Q: The target is a Sel1 repeat family protein from an unclassified Mesorhizobium, possibly one domain of it: MRLLVVLCAMLICDQSQAQSTSDLVKLSEKSYAAFECAALASTANFSDEQARLFKLGYEQGKVFLQAYADGKIKDSDVEPIGFWGNMHDGPNIDFKLGVIWASAYRNTHEDIWKKPDGSNVNIADWTDLAILKFTHQDCRSLL

The starting nanobody, numbered sequentially along its chain, is: DVQLQASGGGSVQAGGSLRLSCVASQNVSDFVKVGWYRQVPGSQRERVALILYEKIQYAGSVEGRFTISRDNAKNSIYLQMNNLKPEDSAVYYCRALYYGIYWGQGTQVTVSS

Modelled complex:
Amino acid sequence: MRLLVVLCAMLICDQSQAQSTSDLVKLSEKSYAAFECAALASTANFSDEQARLFKLGYEQGKVFLQAYADGKIKDSDVEPIGFWGNMHDGPNIDFKLGVIWASAYRNTHEDIWKKPDGSNVNIADWTDLAILKFTHQDCRSLL
Amino acid sequence: DVQLQASGGGSVQAGGSLRLSCVASQNVSDFVKVGWYRQVPGSQRERVALILYEKIQYAGSVEGRFTISRDNAKNSIYLQMNNLKPEDSAVYYCRALYYGIYWGQGTQVTVSS
Repeated sequence: MRLLVVLCAMLICDQSQAQSTSDLVKLSEKSYAAFECAALASTANFSDEQARLFKLGYEQGKVFLQAYADGKIKDSDVEPIGFWGNMHDGPNIDFKLGVIWASAYRNTHEDIWKKPDGSNVNIADWTDLAILKFTHQDCRSLL
Repeated sequence: DVQLQASGGGSVQAGGSLRLSCVASQNVSDFVKVGWYRQVPGSQRERVALILYEKIQYAGSVEGRFTISRDNAKNSIYLQMNNLKPEDSAVYYCRALYYGIYWGQGTQVTVSS
């Protein structure tokens, strides 16, 4: 009876903490997606979308990094890829966001710059490839 | 794989009109971007007119004279060219963005003085 009650209480607490942690983890995922979309918008020459999406990524990422600095997120709550794989460098939140931004830029652009065989994509095609990726990632609807 | 067939080029005197057609093997309403480009020998292809999502853009040199349109029923993209000038002489190409970048064959437009 005591072991079952302790298990239930721990499971309820874990569920409640995972729900709050889950919301913050989702925020960091949205931040990285927004940075990816801002990077694509930049190359696509979508100036208003670039500004909107960069601001979205920056503000959401800042909320997450503050919560992480406050101890609300454990390293075991995240996988070391994307946003979380790039959040440990630098002396402050703004620098960390810069590293994360640079990672998102590279992540979206390797197949814009390079073909699968490793040769260069013609610079004349970069804008249209970014437009394609921006469209198919649903960047226009990201909030 | 998308196939584009451009046609409608020809010779015309300055001030004349031509209509270019580009028939697609894919539903043209599904294209992210469609457009017409032109090239003179020794130069890069230059943008003439395009539809990106629902917005239309023209090169400054053709604005007010050329009209791009899309006809979903005929699976076609058109370029209506009015008040043609000798500097409009070029090979014209249609282009589409779908899940890749696709080009049509060129069609020659020649405008005499």

A: All structures and outcomes here are computed predictions, and none comes from an experiment.

Q: What does Arg95→Lys/Leu97→Trp do in the nanobody's CDR3?

A: Predicted binding is sharply reduced. In the starting design, Arg95 forms salt bridges with the target's Asp125 and Asp128, while Leu97 rests against Asp128 and Leu132. The variant cannot be placed reliably on the target. Lysine keeps the charge, whereas tryptophan adds considerable bulk, so crowding is plausible, but the two effects cannot be separated.

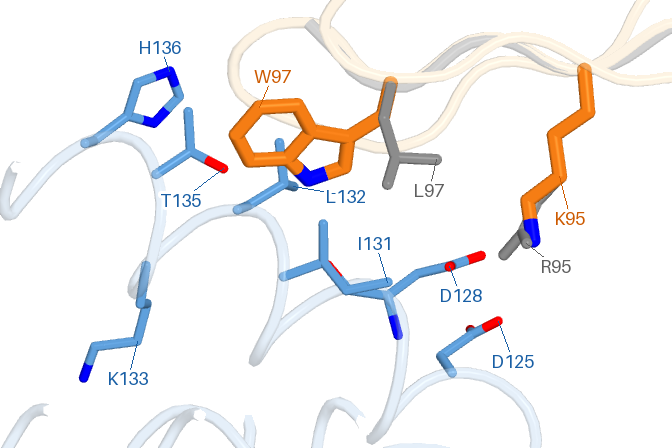
Arg95→Lys/Leu97→Trp is overlaid on the earlier pose near target Asp125, Asp128 and Leu132, with old side chains gray, new ones orange and target residues blue. Here and below, any dashes link polar atoms that lie close in one sampled model; a bond that most other predictions lack is treated as absent in the text.

Q: What about Ser29→Pro/Phe31→Leu in CDR1?

A: This leaves predicted binding greatly reduced, with no dependable docking. Neither original residue touches the target consistently, so the contacts offer no explanation. Proline restricts the backbone and leucine fills less space than phenylalanine, so either might reshape the loop.

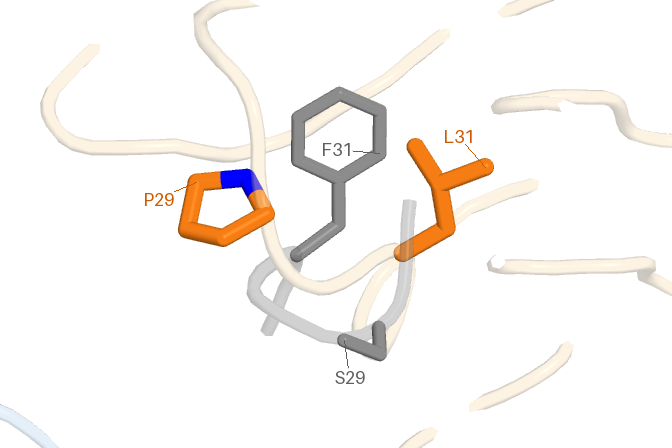
Ser29→Pro/Phe31→Leu is overlaid on the earlier pose, with no target residue near enough to draw.

Q: And Val32→Phe, in the same loop?

A: Predicted binding is much reduced. The binder's Val32 sits against Thr135 on a target helix, and with phenylalanine the model finds no convincing placement. An aromatic ring may be too large for a spot that accommodates a compact, branched side chain.

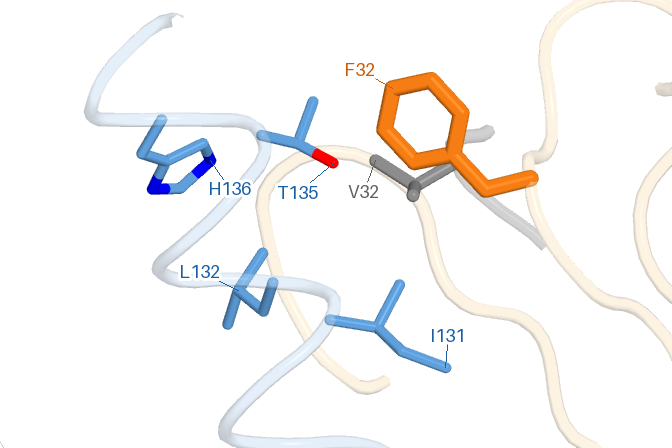
Val32→Phe appears beside target Ile131, Leu132, Thr135 and His136.

Q: How does Lys33→Arg fare?

A: It brings a large reduction in predicted binding. Lys33, in CDR1, forms a salt bridge with the target's Asp128. Arginine is also positive, yet the complex becomes uncertain. Its broader, flat tip may not suit the geometry available to lysine's small amino group.

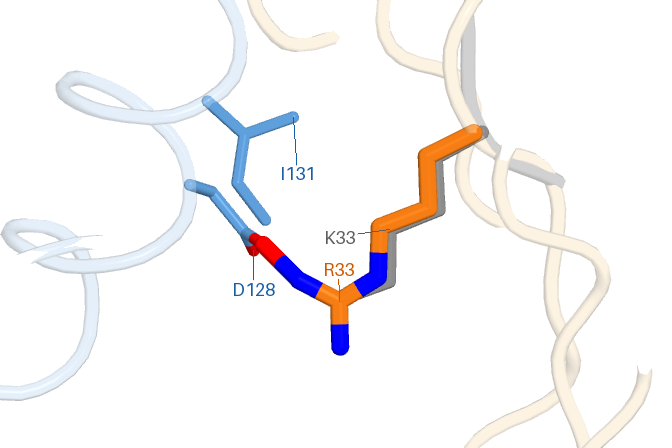
Lys33→Arg is shown with target Asp128 and Ile131.

Q: What happens with Val32→Ser?

A: Predicted binding is heavily reduced, and no clear docking emerges. Serine is small and polar, with little of the nonpolar surface that valine offers the target's Thr135. Taken with the phenylalanine result, this suggests that both size and hydrophobicity matter here.

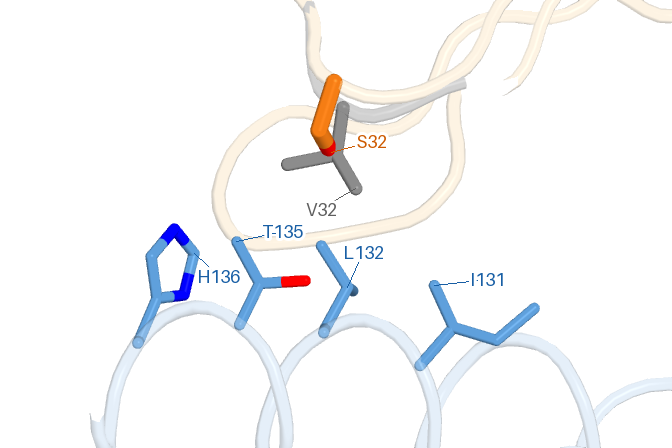
Val32→Ser is superimposed on the earlier pose near target Ile131, Leu132, Thr135 and His136.

Q: What does Gly100→Asp do in CDR3?

A: Predicted binding is improved, and this design becomes the current lead. Glycine only grazes the target's Leu132, and so does aspartate, so the contacts do not account for the gain. Replacing a flexible glycine might steady the loop, but that is conjecture.

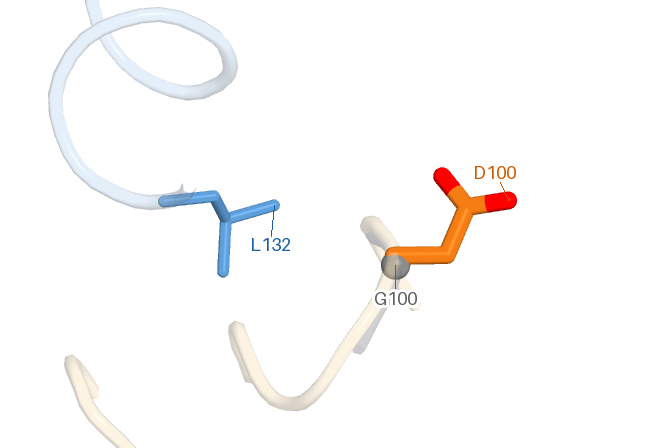
Gly100→Asp is drawn next to target Leu132.

Q: With Asp100 in place, how does Lys33→Arg compare?

A: Against the current lead, predicted binding is greatly reduced. Lysine still pairs with the target's Asp128, while the arginine variant again lacks a trustworthy placement. The same result in both backgrounds suggests that positive charge alone is not enough.

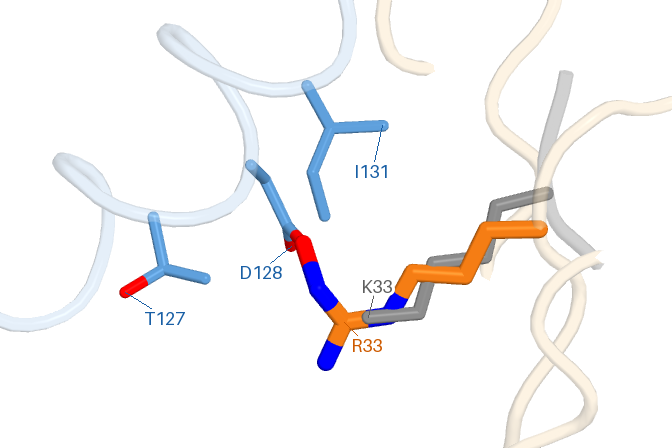
Lys33→Arg appears with target Thr127, Asp128 and Ile131.

Q: What about Lys33→Leu/Tyr53→Phe?

A: The pair leaves predicted binding far reduced. Tyr53, in CDR2, lies against the target's Phe46, Thr135 and Arg140 and hydrogen-bonds to Thr135. Phenylalanine lacks its hydroxyl, and leucine cannot reproduce the salt bridge from Lys33 to Asp128. Either loss could explain why the docking becomes unreliable.

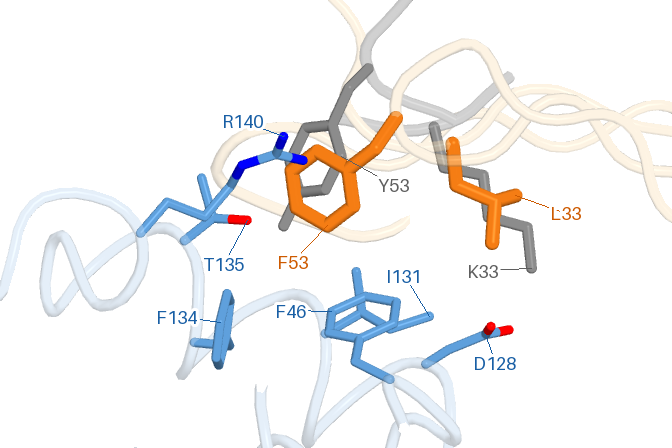
Lys33→Leu/Tyr53→Phe is shown among target Phe46, Asp128, Thr135 and Arg140.

Q: And Val32→Thr/Leu97→Val?

A: Predicted binding is severely reduced, and the binder's position is unresolved. In the current lead, Val32 meets the target's Leu132 and Thr135, and Leu97 meets Asp128, Ile131 and Leu132. Threonine adds polarity and valine has less reach than leucine, so both could weaken the fit against this largely nonpolar patch.

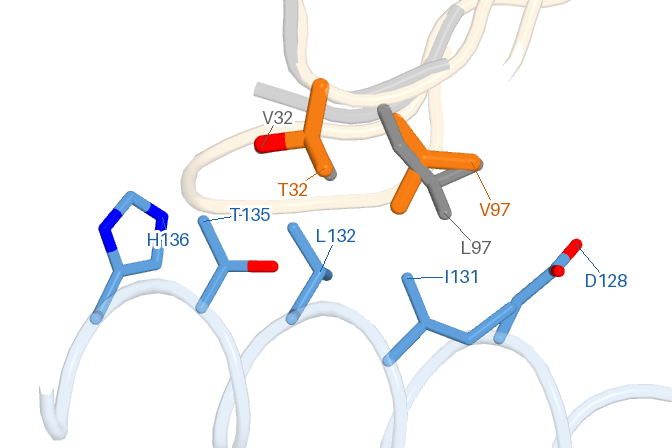
Val32→Thr/Leu97→Val is overlaid on the earlier pose near target Asp128, Ile131, Leu132 and Thr135.

Q: What does Tyr53→Leu do alone?

A: A steep reduction in predicted binding follows, with no credible docking. Leucine is hydrophobic, but it has neither the flat ring that tyrosine presents to the target's Phe46 and Arg140 nor a group that can hydrogen-bond to Thr135. Hydrophobicity alone seems insufficient.

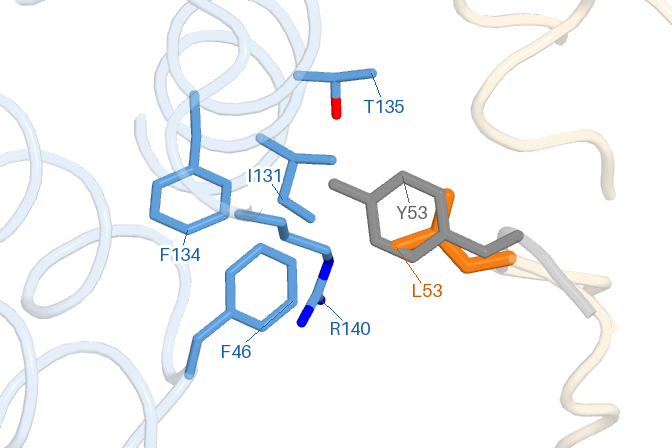
Tyr53→Leu is drawn with target Phe46, Thr135 and Arg140.

Q: How does Val32→Asn/Tyr53→Arg turn out?

A: Predicted binding is strongly reduced, and the complex is poorly defined. Asparagine puts a polar amide where valine met the target's Leu132 and Thr135. Arginine replaces the tyrosine ring with a positive charge that could repel the target's Arg140. Either or both may be responsible.

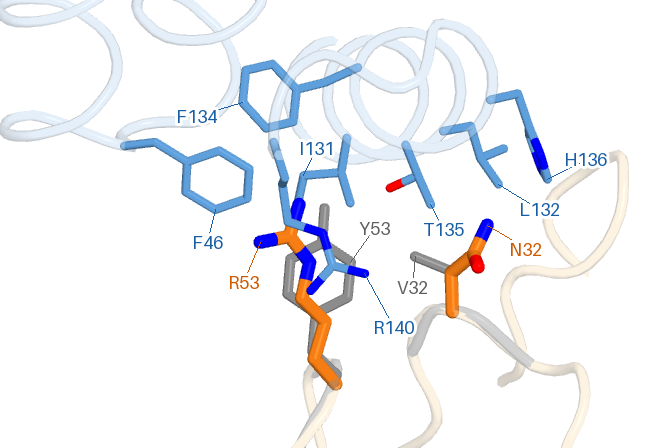
Val32→Asn/Tyr53→Arg is superimposed on the earlier pose near target Phe46, Leu132, Thr135 and Arg140.

Q: And Tyr53→Gln?

A: Here predicted binding is greatly reduced. Glutamine could in principle hydrogen-bond to the target's Thr135, but it has no ring to set against Phe46 and Arg140, and no settled placement appears. Together with the leucine result, this suggests the site favors tyrosine's combination of aromatic surface and polar tip.

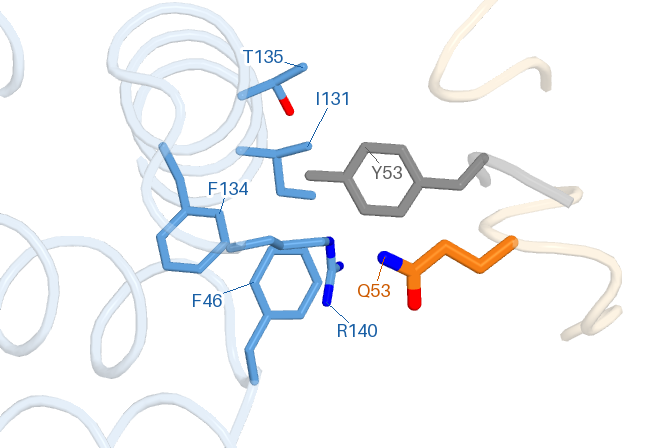
Tyr53→Gln appears beside target Phe46, Thr135 and Arg140.

Q: What comes of Tyr98→Trp in CDR3?

A: Predicted binding is reduced, though less drastically. Tyr98 makes a backbone hydrogen bond with the target's His136, and tryptophan keeps it. That contact therefore does not explain the decline, although the larger ring may sit less comfortably in the loop.

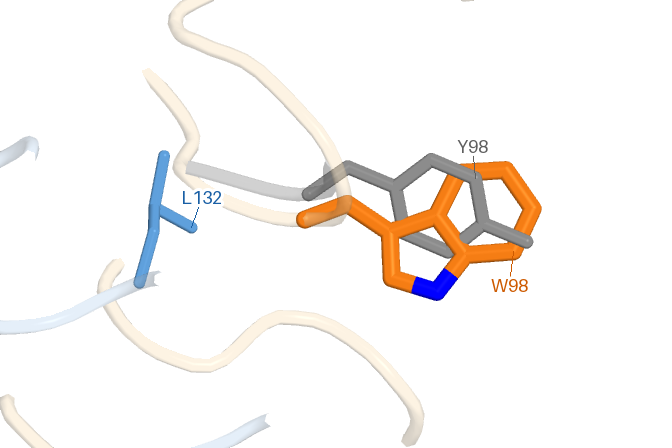
Tyr98→Trp is shown near target Leu132.

Q: What about Ile101→Leu?

A: Predicted binding is essentially unchanged, so the current lead stays. Ile101, in CDR3, nestles against the target's Asp125, Asp128 and Leu129. Leucine keeps these contacts and also reaches Leu132. The position appears to accept a similarly sized aliphatic side chain, but the extra contact brings no evident benefit.

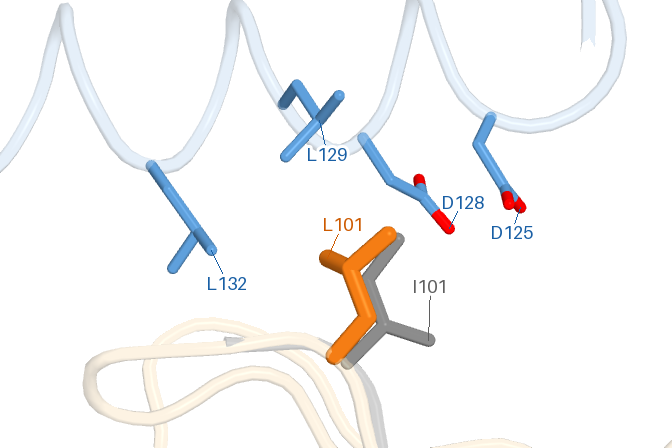
Ile101→Leu is drawn with target Asp125, Asp128, Leu129 and Leu132.

Q: How does Arg95→Asn/Tyr99→Thr fare?

A: With this pair, predicted binding is improved, and both mutations join Asp100 in the current lead. Arg95 formed salt bridges with the target's Asp125 and Asp128, whereas asparagine makes no lasting contact. Tyr99 leaned on the target's His136, whereas threonine only brushes Leu132 and His136.

Losing contacts does not explain a gain, and neither mutation can be credited alone. Smaller side chains might let CDR3 settle more easily. The Arg95 salt bridges are evidently dispensable in this design, which casts more suspicion on tryptophan in the earlier Arg95→Lys/Leu97→Trp pair.

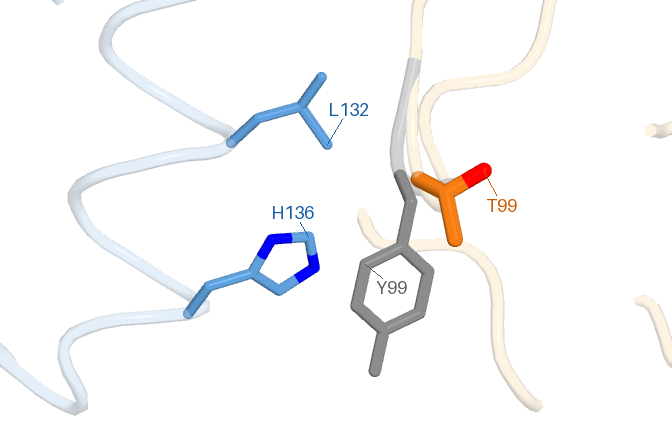
Tyr99→Thr is shown beside target Leu132 and His136.

Q: What does Val32→His/Ile101→Phe do?

A: Relative to the new lead, predicted binding is sharply reduced, and the docking is uncertain. Rings replace branched aliphatic side chains at two contacts, Val32 with the target's Thr135 and Ile101 with Asp125, Asp128 and Leu129. Histidine would fit the pattern of poorly tolerated replacements for Val32, so phenylalanine's share is unknown.

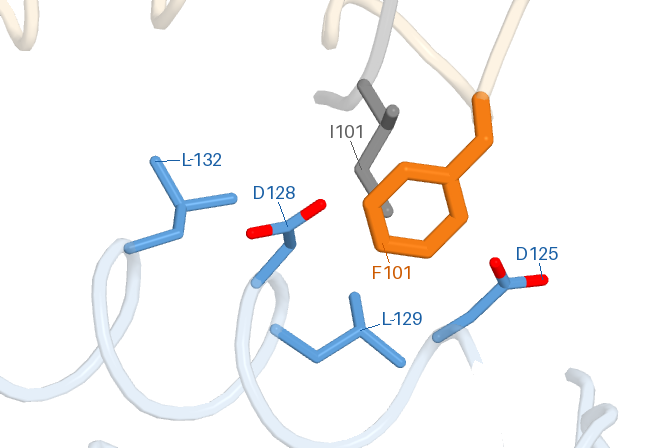
Ile101→Phe appears with target Asp125, Asp128, Leu129 and Leu132.

Q: And Tyr53→Leu/Leu97→Met?

A: Predicted binding is much reduced, and the binder shifts on the target. Leu53 still touches the target's Phe46 and Arg140 but loses both the packing and the hydrogen bond with Thr135. Met97 retains leucine's contacts with Asp128, Ile131 and Leu132.

In the shifted pose, the binder's Val32 reaches Phe46, its Lys55 forms a salt bridge with Asp48, and its Tyr98 makes a backbone hydrogen bond with Thr135. Meanwhile its Leu52 leaves Ile131, and its Ile101 leaves Asp125 and Leu129. The new contacts apparently do not compensate. Tyr53→Leu is the likelier cause, since it was damaging alone in the previous lead.

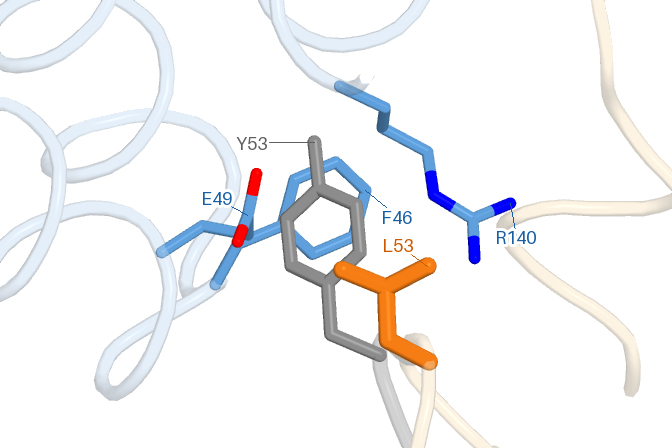
Tyr53→Leu is shown with the old binder overlaid on the new pose, near target Phe46, Glu49 and Arg140.

Q: What happens with Tyr53→His/Ile101→Val?

A: There is a large reduction in predicted binding, with no reliable placement. Histidine is aromatic but shorter than tyrosine, and may not span the target's Phe46, Thr135 and Arg140. Valine has less reach than isoleucine toward Asp125, Asp128 and Leu129. Their separate effects are unknown.

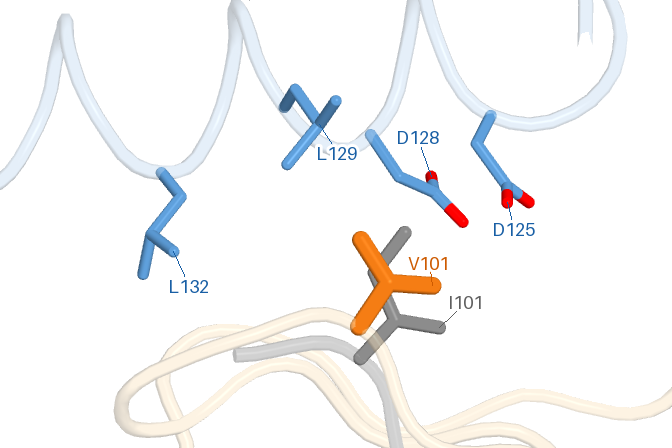
Ile101→Val is drawn beside target Asp125, Asp128, Leu129 and Leu132.

Q: Which design is best overall?

A: It is the one carrying Arg95→Asn/Tyr99→Thr/Gly100→Asp. Its predicted binding is greatly improved over the start, although confidence in the modelled interface is only moderate. Its sequence is: DVQLQASGGGSVQAGGSLRLSCVASQNVSDFVKVGWYRQVPGSQRERVALILYEKIQYAGSVEGRFTISRDNAKNSIYLQMNNLKPEDSAVYYCNALYTDIYWGQGTQVTVSS

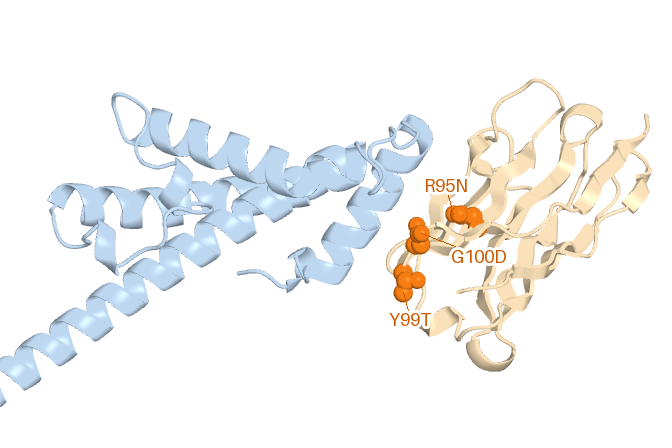
The final complex has the target in pale blue and the binder in pale orange, with side chains that differ from the start as orange spheres.

Q: What does this target want from a binder?

A: The predictions favor covering the target's helical surface from Asp125 to Arg140, along with Phe46 in a loop. On the binder, they favor tyrosine at 53, with its ring against Phe46 and Arg140 and a hydrogen bond to Thr135. They also favor compact, nonpolar valine at 32 against Thr135, and lysine at 33 paired with Asp128.

Aliphatic side chains complete the interface. The binder's Leu52 meets Phe46 and Ile131, though it is never varied. Its Leu97 covers Asp128, Ile131 and Leu132, and is replaced only in paired mutations. Isoleucine or leucine suits position 101, against Asp125, Asp128 and Leu129.

The predictions disfavor bulky or polar replacements for Val32, arginine at 33, loss of Tyr53, tryptophan at 98, and Ser29→Pro/Phe31→Leu in CDR1. The room for improvement appears to lie at the edge of the interface in CDR3, where Asp100 and the Asn95 and Thr99 pair are favored despite barely contacting the target, if at all.